The binder covers a patch of amicyanin made mostly of loop, with a few strand residues alongside, where acidic side chains sit among aliphatic and aromatic ones. The target comes from Roseovarius, and the binder is a nanobody of 122 residues.

Target sequence: MILKRRQFLACSGAALAVPARAHDKSFTVVIRSFSFEVPESELHPTDKVTFVNHDIAAHTASAIDGSWDTGILEKGESITLTIAQGWIGDFYCVFHPNMTGTLLIGSL

Starting nanobody: QVQLQESGGGLVQAGGSLRLSCAAAGRSLSRYPMGWFRQAPGKEREFVGTMNALGVRTYYADSVKGRFIISRDNAKNTVYLQMNSLKPEDTAVYYCAAITGSIKTEEGAQYWGQGTQVTVSS

Modelled complex:
């Protein structure tokens, strides 16, 4: 999206909504004590989210509709995913189905 | 890194069955969701199905649902695609992939196999 109005470097467009957020931000979900410590910020496609497992038990973060999955994270492991179009925010650990979390995922 | 190799492709008559295998060398597949994709001549590679790392949840494209079954054997570091009731439309090169992130699109595939040809004659 080219930003316009009052902006330098080819941003213009009087009638178009300017995307209000920066892209490519990085966020962390900490997995600890059989819970997900999820950022409160809104995340968007192209942002990165890192899941870090601080528990001894293995965990996953798996979208409830199957749109995304970290795979299995053993003790101390982490993985960085890039958020894509079509991701839903609700997820759980497949080993511990009551262990749930929600990413607040916005549109592009 | 993970090197994936598909096998079991070939020529089969419509209505027949084939089982594809995807074996890995190097790292274990056990932590990855594993997926199958296919590419017919002149078409984009399309999603066929995935199985989560635990092997308890599967997702299939509508065109193959009820006919194709994904399974995995982590002890053999192998993923399978059982293809039943094959149709000429199933003719394609079939690829396995180890996935992190987006499960139902190519963007989530971290490692790809080289592909195996399946040809379904009428």
């Amino acid at each position: 999206m080219i930003l316009k109005r009052r902006q330098f470097l080819a941003c213009s467009g009087a009638a178009l909504a300017v995307p209000a957020r920066a892209h490519d931000k990085s966020f962390t979900v900490v997995i600890r004590s059989f819970s997900f410590e999820v950022p409160e910020s809104e995340l968007h496609p192209t942002d990165k989210v890192t899941f870090v497992n601080h528990d001894i038990a293995a965990h996953t973060a798996s979208a409830i509709d199957g749109s995304w999955d970290t795979g299995i994270l053993e003790k101390g492991e982490s993985i960085t995913l890039t958020i894509a179009q079509g991701w839903i925010g609700d997820f759980y650990c497949v080993f511990h189905p009551n262990m749930t979390g929600t990413l607040l995922i916005g549109s592009l | 890194q993970v090197q994936l190799q598909e096998s079991g492709g070939g020529l089969v008559q419509a209505g027949g069955s084939l089982r594809l295998s995807c074996a890995a060398a190097g790292r274990s597949l056990s932590r990855y969701p594993m997926g199958w994709f296919r590419q017919a001549p002149g078409k984009e590679r399309e999603f066929v199905g995935t199985m989560n790392a635990l092997g308890v949840r599967t997702y299939y494209a509508d065109s193959v649902k009820g006919r194709f079954i994904i399974s995995r054997d982590n002890a053999k570091n192998t993923v399978y695609l059982q293809m039943n009731s094959l149709k000429p439309e199933d003719t394609a090169v079939y690829y396995c992939a180890a996935i992190t992130g987006s499960i139902k699109t190519e963007e989530g595939a971290q490692y790809w196999g080289q592909g195996t040809q399946v040809t379904v004659s009428s």

All structures and outcomes here are computed predictions, plausible but not checked by measurement. Residues are numbered sequentially along each chain, with no antibody numbering scheme.

At the start, the binder's CDR1 lies over target Asp69, Gly71 and Ile72 and reaches Glu77. CDR2 spans target Ile72, Val94 and Phe95 and extends to Tyr92 and the stretch from Ile64 to Gly66. CDR3 follows the target loop from Asp65 to Asp69 and also meets Ile79 and Trp87. Each mutant carries a substitution in the working design, the best nanobody so far, and is compared with it.

L54Y, in CDR2, leaves predicted binding essentially unchanged. Binder Leu54 rests against target Ile72, Val94 and Phe95, and tyrosine keeps Val94 and Phe95 while giving up Ile72. This hydrophobic patch seems able to accommodate a ring without rewarding it. Leucine stays.

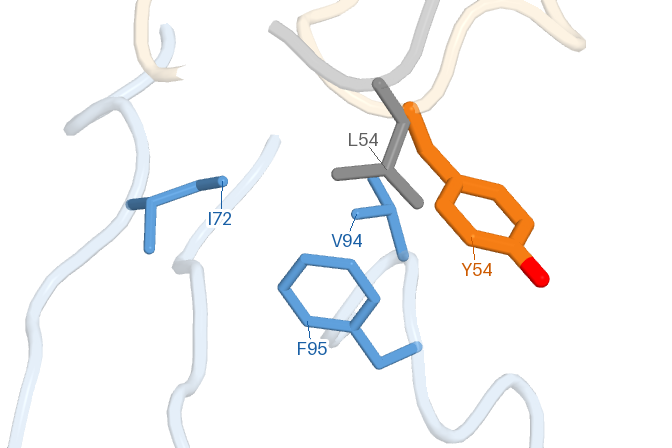
L54Y beside target Ile72, Val94 and Phe95, with the old side chain in gray, the new one in orange and target residues in blue. Dashes in these pictures mark polar contacts in a single prediction; the description keeps to bonds found in a majority of the models.

With S102L, in CDR3, predicted binding is sharply reduced. The serine forms a hydrogen bond with target Trp87, whereas the mutant cannot be placed reliably on the target. Leucine lacks the hydroxyl and needs more room, either of which could be responsible. Serine is kept.

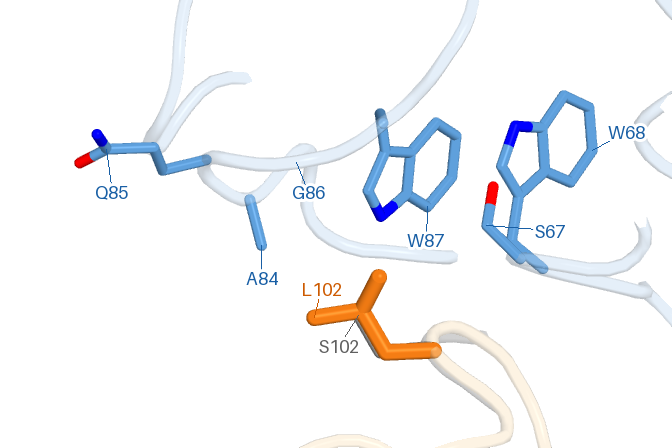
S102L among target residues including Ser67, Trp68, Ala84 and Trp87.

R57T ranks about level with the working design. In CDR2, Arg57 donates hydrogen bonds to target Tyr92 and the backbone of Ile64, and the shorter threonine makes no lasting contact. Those bonds apparently add little, perhaps because water can satisfy the same groups. The substitution is not taken forward.

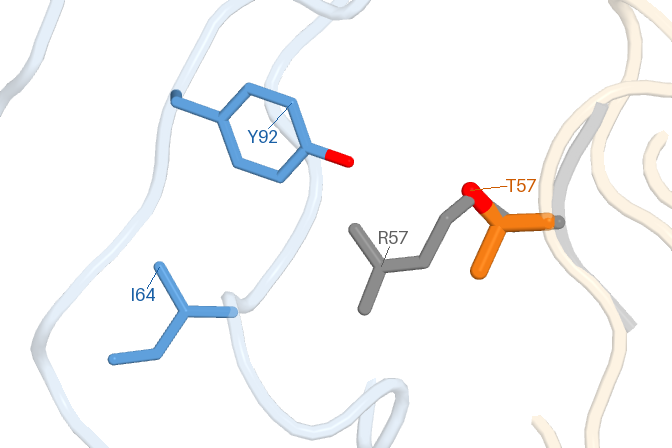
R57T with target Ile64 and Tyr92.

The CDR1 mutant R31S ranks far lower. Binder Arg31 lies against target Ile72, shares a backbone hydrogen bond with it and forms a salt bridge with Glu77. With serine, no dependable binding pose emerges. The likely cost is the loss of a long, positive side chain that can both cover the isoleucine and reach the acid.

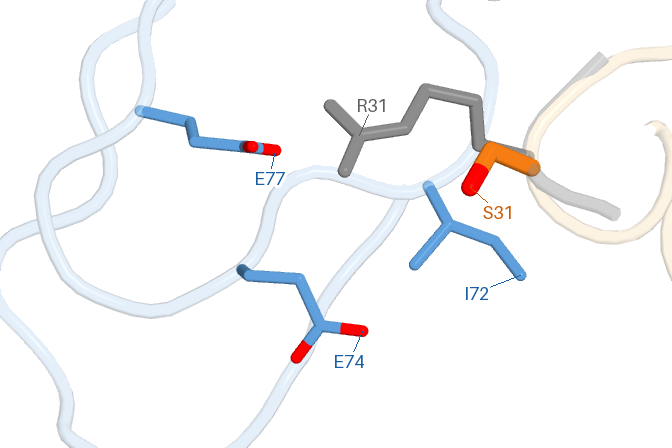
R31S near target Ile72, Glu74 and Glu77.

Predicted binding is weaker for Y59N. The ring of Tyr59, in CDR2, lies against target Asp65 and Gly66, while asparagine holds no steady contact. The hydrogen bond from binder Arg57 to target Tyr92 also disappears. Since R57T sheds that bond without evident cost, the missing ring contact is the more plausible cause.

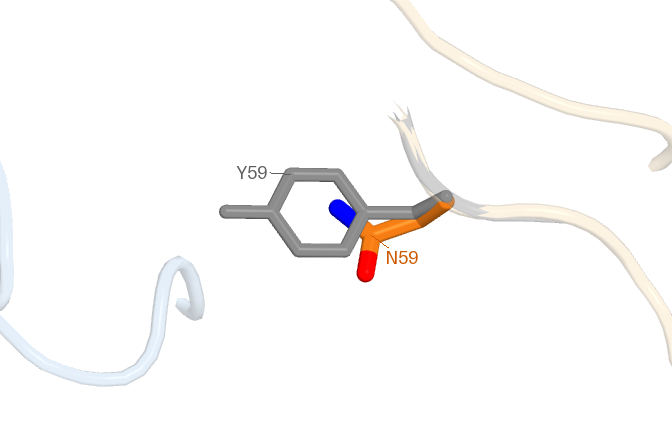
Y59N, with the old binder laid onto the new pose and no target residue close enough to be drawn.

A53W greatly reduces predicted binding. The methyl group of this CDR2 alanine sits against target Ile72, and the tryptophan mutant has no well-defined position on the target. An indole is probably too large for a spot where the two proteins approach so closely, so alanine remains.

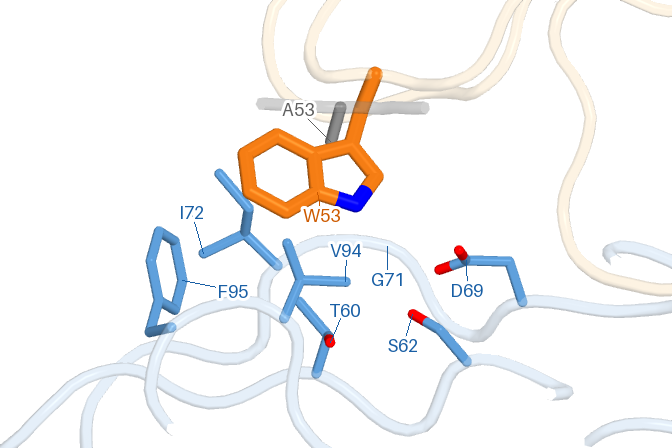
A53W among target residues including Asp69, Gly71, Ile72, Val94 and Phe95.

G101R, in CDR3, ranks much lower than the working design. Binder Gly101 forms a backbone-to-backbone hydrogen bond with target Asp69. The mutant yields no trustworthy complex, which suggests that a large side chain keeps the two main chains from coming together.

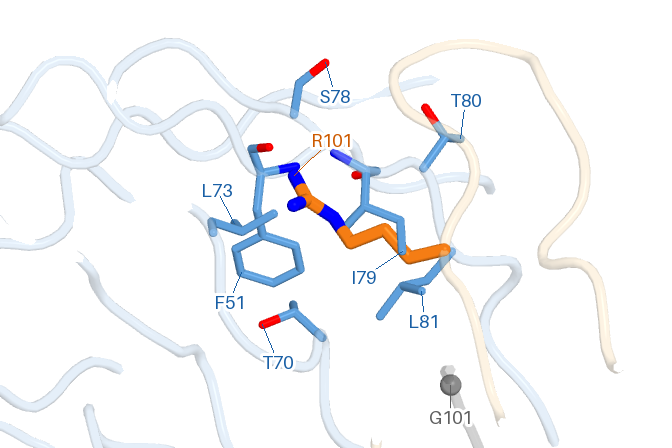
G101R laid onto the earlier design's pose, with target residues including Thr70, Leu73, Ile79 and Leu81.

R31K improves predicted binding. Lysine makes the same contacts as arginine: the backbone hydrogen bond and packing with target Ile72, and the salt bridge with Glu77. It evidently has the charge and reach this site uses, although the contacts do not explain its advantage. Lys31 enters the working design.

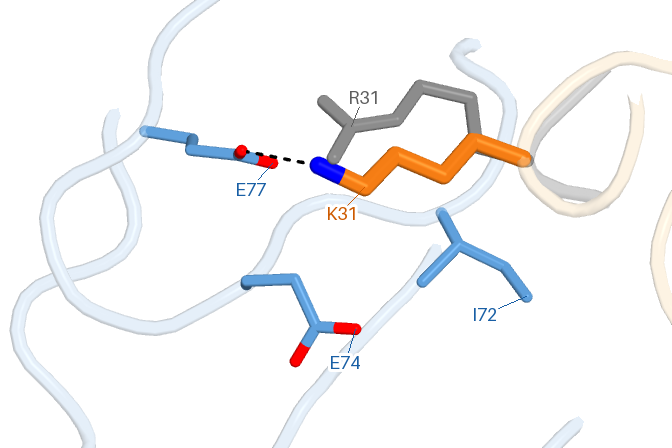
R31K with target Ile72, Glu74 and Glu77.

With K31N, predicted binding is far weaker. Asparagine preserves both interactions with target Ile72 but loses the salt bridge to Glu77. In CDR3, Lys104 lets go of target Asp65 and Gly66, while Ile103 gains contact with target Ser67. Taken with R31S, this points to positive charge as the important property at position 31, though the CDR3 changes may contribute. Lysine is retained.

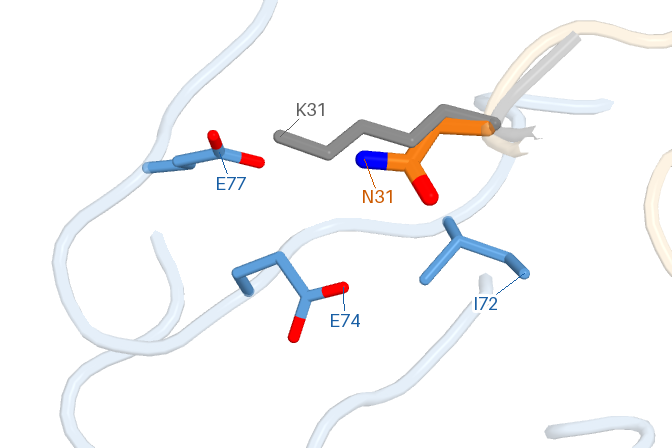
K31N beside target Ile72, Glu74 and Glu77.

G101F ranks far below the working design. Glycine pairs its backbone with that of target Asp69, and with phenylalanine the nanobody finds no reliable placement. A charged and an aromatic replacement now behave alike, so bulk or the loss of glycine's backbone freedom is a likelier cause than polarity.

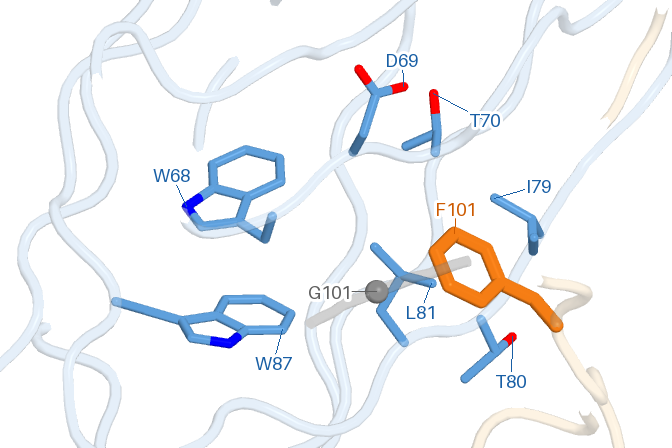
G101F laid onto the earlier design's pose, with target residues including Trp68, Asp69, Ile79 and Trp87.

Y59R reduces predicted binding by a large margin. Arginine keeps the tyrosine's contact with target Gly66 and adds a hydrogen bond to the backbone of Asp65. However, binder Lys104 loses its own bond to that backbone, binder Leu54 leaves target Ile72, and binder Ile103 leaves target Asp69. Arginine may compete with Lys104 and unsettle the wider fit, at a cost that its new bond does not repay.

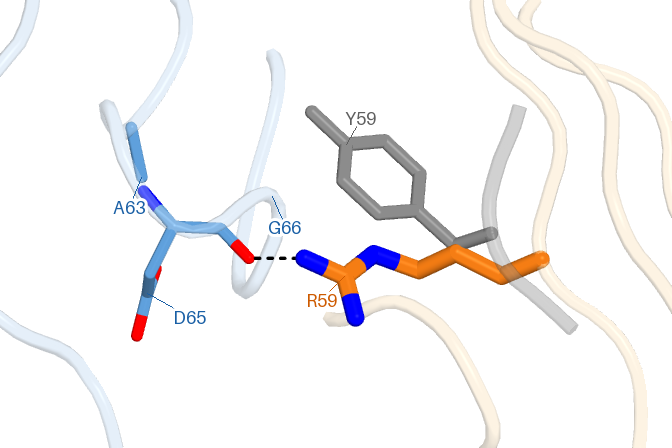
Y59R near target Ala63, Asp65 and Gly66.

For S102T, predicted binding is about the same. Threonine keeps the hydrogen bond to target Trp87. Binder Ile103 gains contact with target Ser67, and binder Lys104 loses target Asp65 and Gly66. The contrast with leucine suggests that position 102 suits a small side chain with a hydroxyl. These same CDR3 shifts accompany K31N, so their mildness here strengthens the case for the salt bridge there. Serine stays in place.

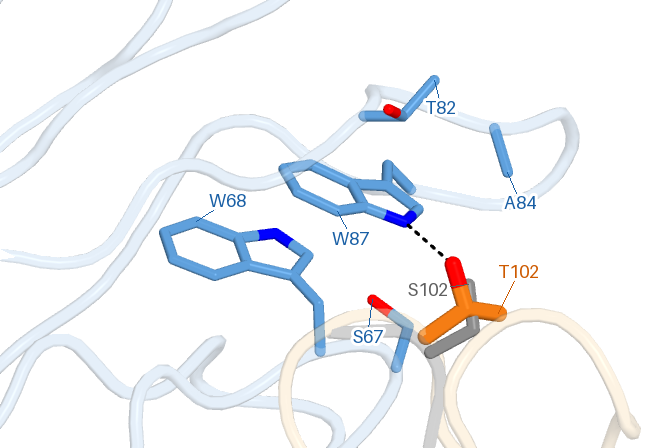
S102T with target Ser67, Trp68, Thr82, Ala84 and Trp87.

V56T, in CDR2, ranks higher. Both valine and threonine only graze target Val94, so the contacts offer no explanation. Exchanging a methyl for a hydroxyl may suit a partly exposed position at the rim, but that is conjecture. The working design becomes R31K+V56T.

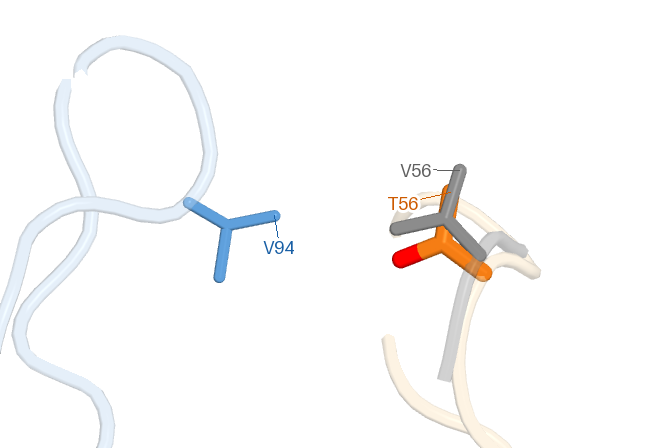
V56T next to target Val94.

T100V gives stronger predicted binding. Thr100 in CDR3 touches target Ile79, and valine extends that contact to Thr70 and Leu81. The two side chains have nearly the same shape, so the gain probably comes from presenting a methyl in place of a hydroxyl to a largely nonpolar surface. Val100 is carried forward.

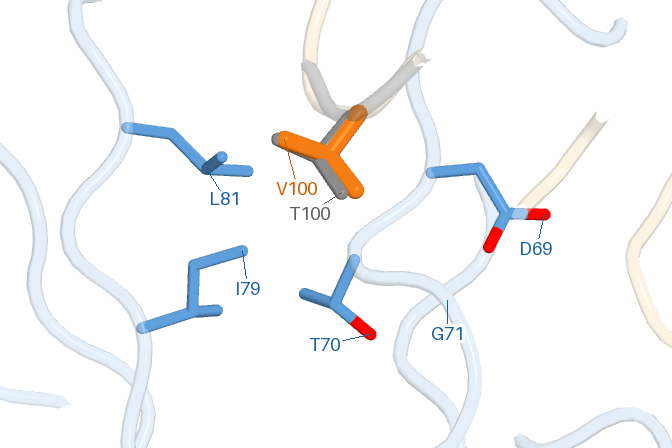
T100V with target Asp69, Thr70, Gly71, Ile79 and Leu81.

Predicted binding is improved by I99L, at the neighboring CDR3 position. Neither isoleucine nor leucine touches the target consistently, and binder Val100 loses its contact with target Leu81. The contacts do not account for the gain, which might arise from how the loop is supported within the nanobody. Leu99 joins the working design.

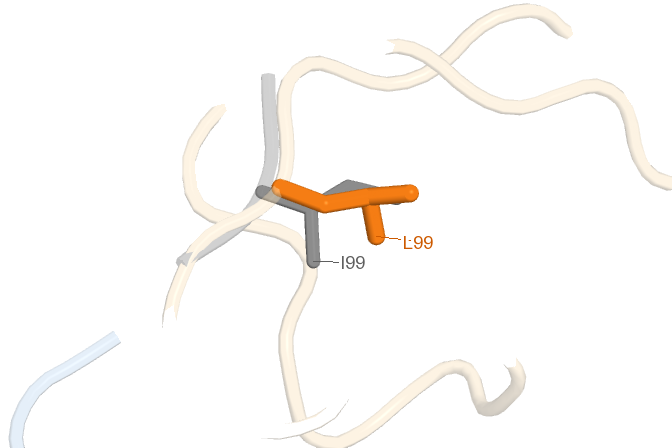
I99L, with no target residue near enough to be drawn.

L54N makes no clear difference to predicted binding. Like tyrosine earlier, asparagine stays against target Val94 and Phe95 and loses Ile72. The bond from binder Arg57 to target Tyr92 goes as well. With aliphatic, aromatic and polar residues all tolerated, position 54 appears undemanding despite its hydrophobic neighbors. The working design keeps leucine.

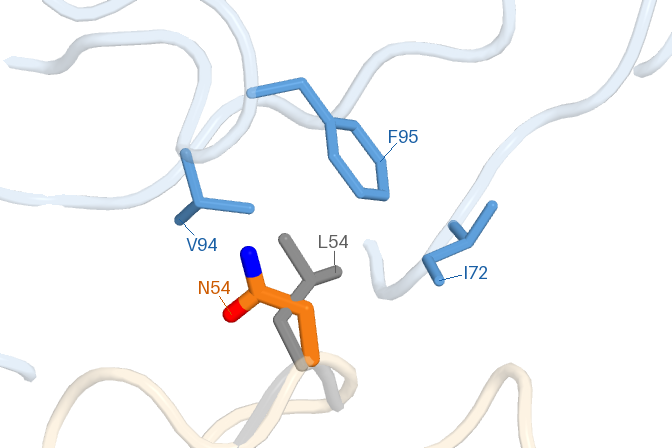
L54N beside target Ile72, Val94 and Phe95.

The CDR1 mutant S30P ranks roughly even with the working design. Serine and proline each just brush target Ile72, and binder Arg57 again loses its bond to target Tyr92. The loop seems to accept proline's constraint without benefiting from it, and serine is left as it is.

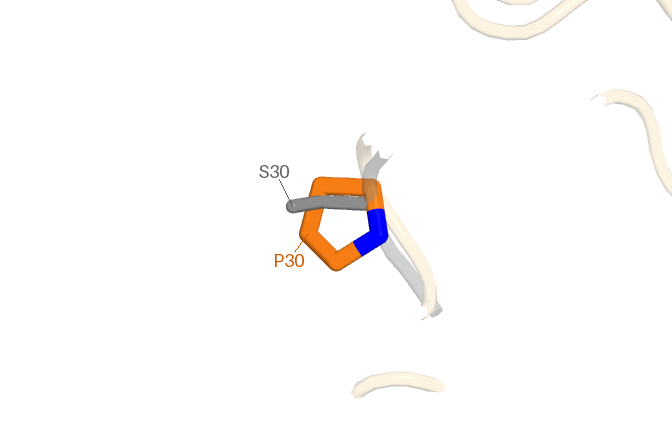
S30P, with no target residue within drawing distance.

Y59T ranks lower. In the working design, Tyr59 lies against target Asp65 and Gly66 and forms a hydrogen bond with the Gly66 backbone, whereas threonine has no persistent contact. Binder Arg57 trades its bond to target Tyr92 for contact with Asp65, and binder Ile103 gains a backbone bond with target Ser67. As with asparagine, a short polar side chain seems unable to stand in for the ring, so tyrosine is kept.

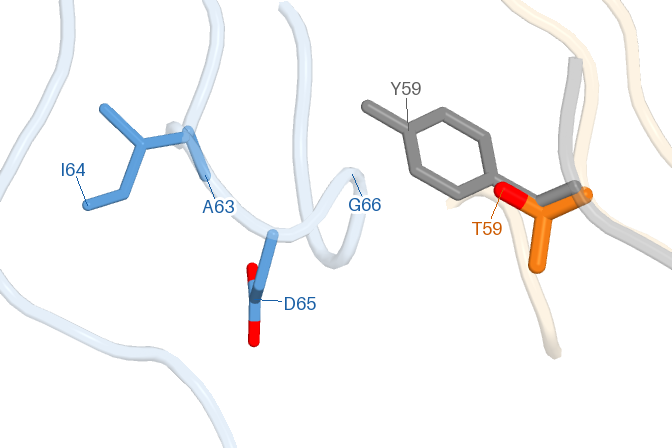
Y59T near target Ala63, Ile64, Asp65 and Gly66.

The best design overall is R31K+V56T+I99L+T100V. It ranks far higher than the starting nanobody, and its interface is predicted with confidence.

Final nanobody: QVQLQESGGGLVQAGGSLRLSCAAAGRSLSKYPMGWFRQAPGKEREFVGTMNALGTRTYYADSVKGRFIISRDNAKNTVYLQMNSLKPEDTAVYYCAALVGSIKTEEGAQYWGQGTQVTVSS

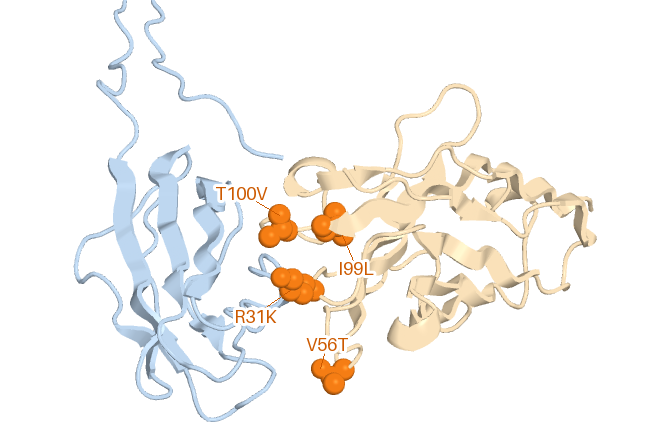
The whole final complex, with the target in pale blue, the binder in pale orange and the side chains that differ from the start as orange spheres.

For this surface of amicyanin, the predictions favor a binder that pairs its backbone with target Asp69 and Ile72 and keeps the side chains small where the fit is close. That means glycine at binder position 101, alanine at 53, and serine or threonine at 102 to bond with target Trp87. They also favor a positive residue at 31, preferably lysine, facing target Glu77, a tyrosine at 59 over target Asp65 and Gly66, and a nonpolar valine at 100 against target Thr70 and Ile79. Binder Thr56 and Leu99 are preferred for reasons the contacts leave open. Binder Pro33, Ile103 and Lys104 complete the modelled interface, but no substitution tests them.

Binder positions 30, 54 and 57 tolerate the replacements tried. The predictions argue against bulky side chains at 53, 101 or 102, against a short neutral residue at 31, and against exchanging the ring at 59 for a short polar side chain or an arginine.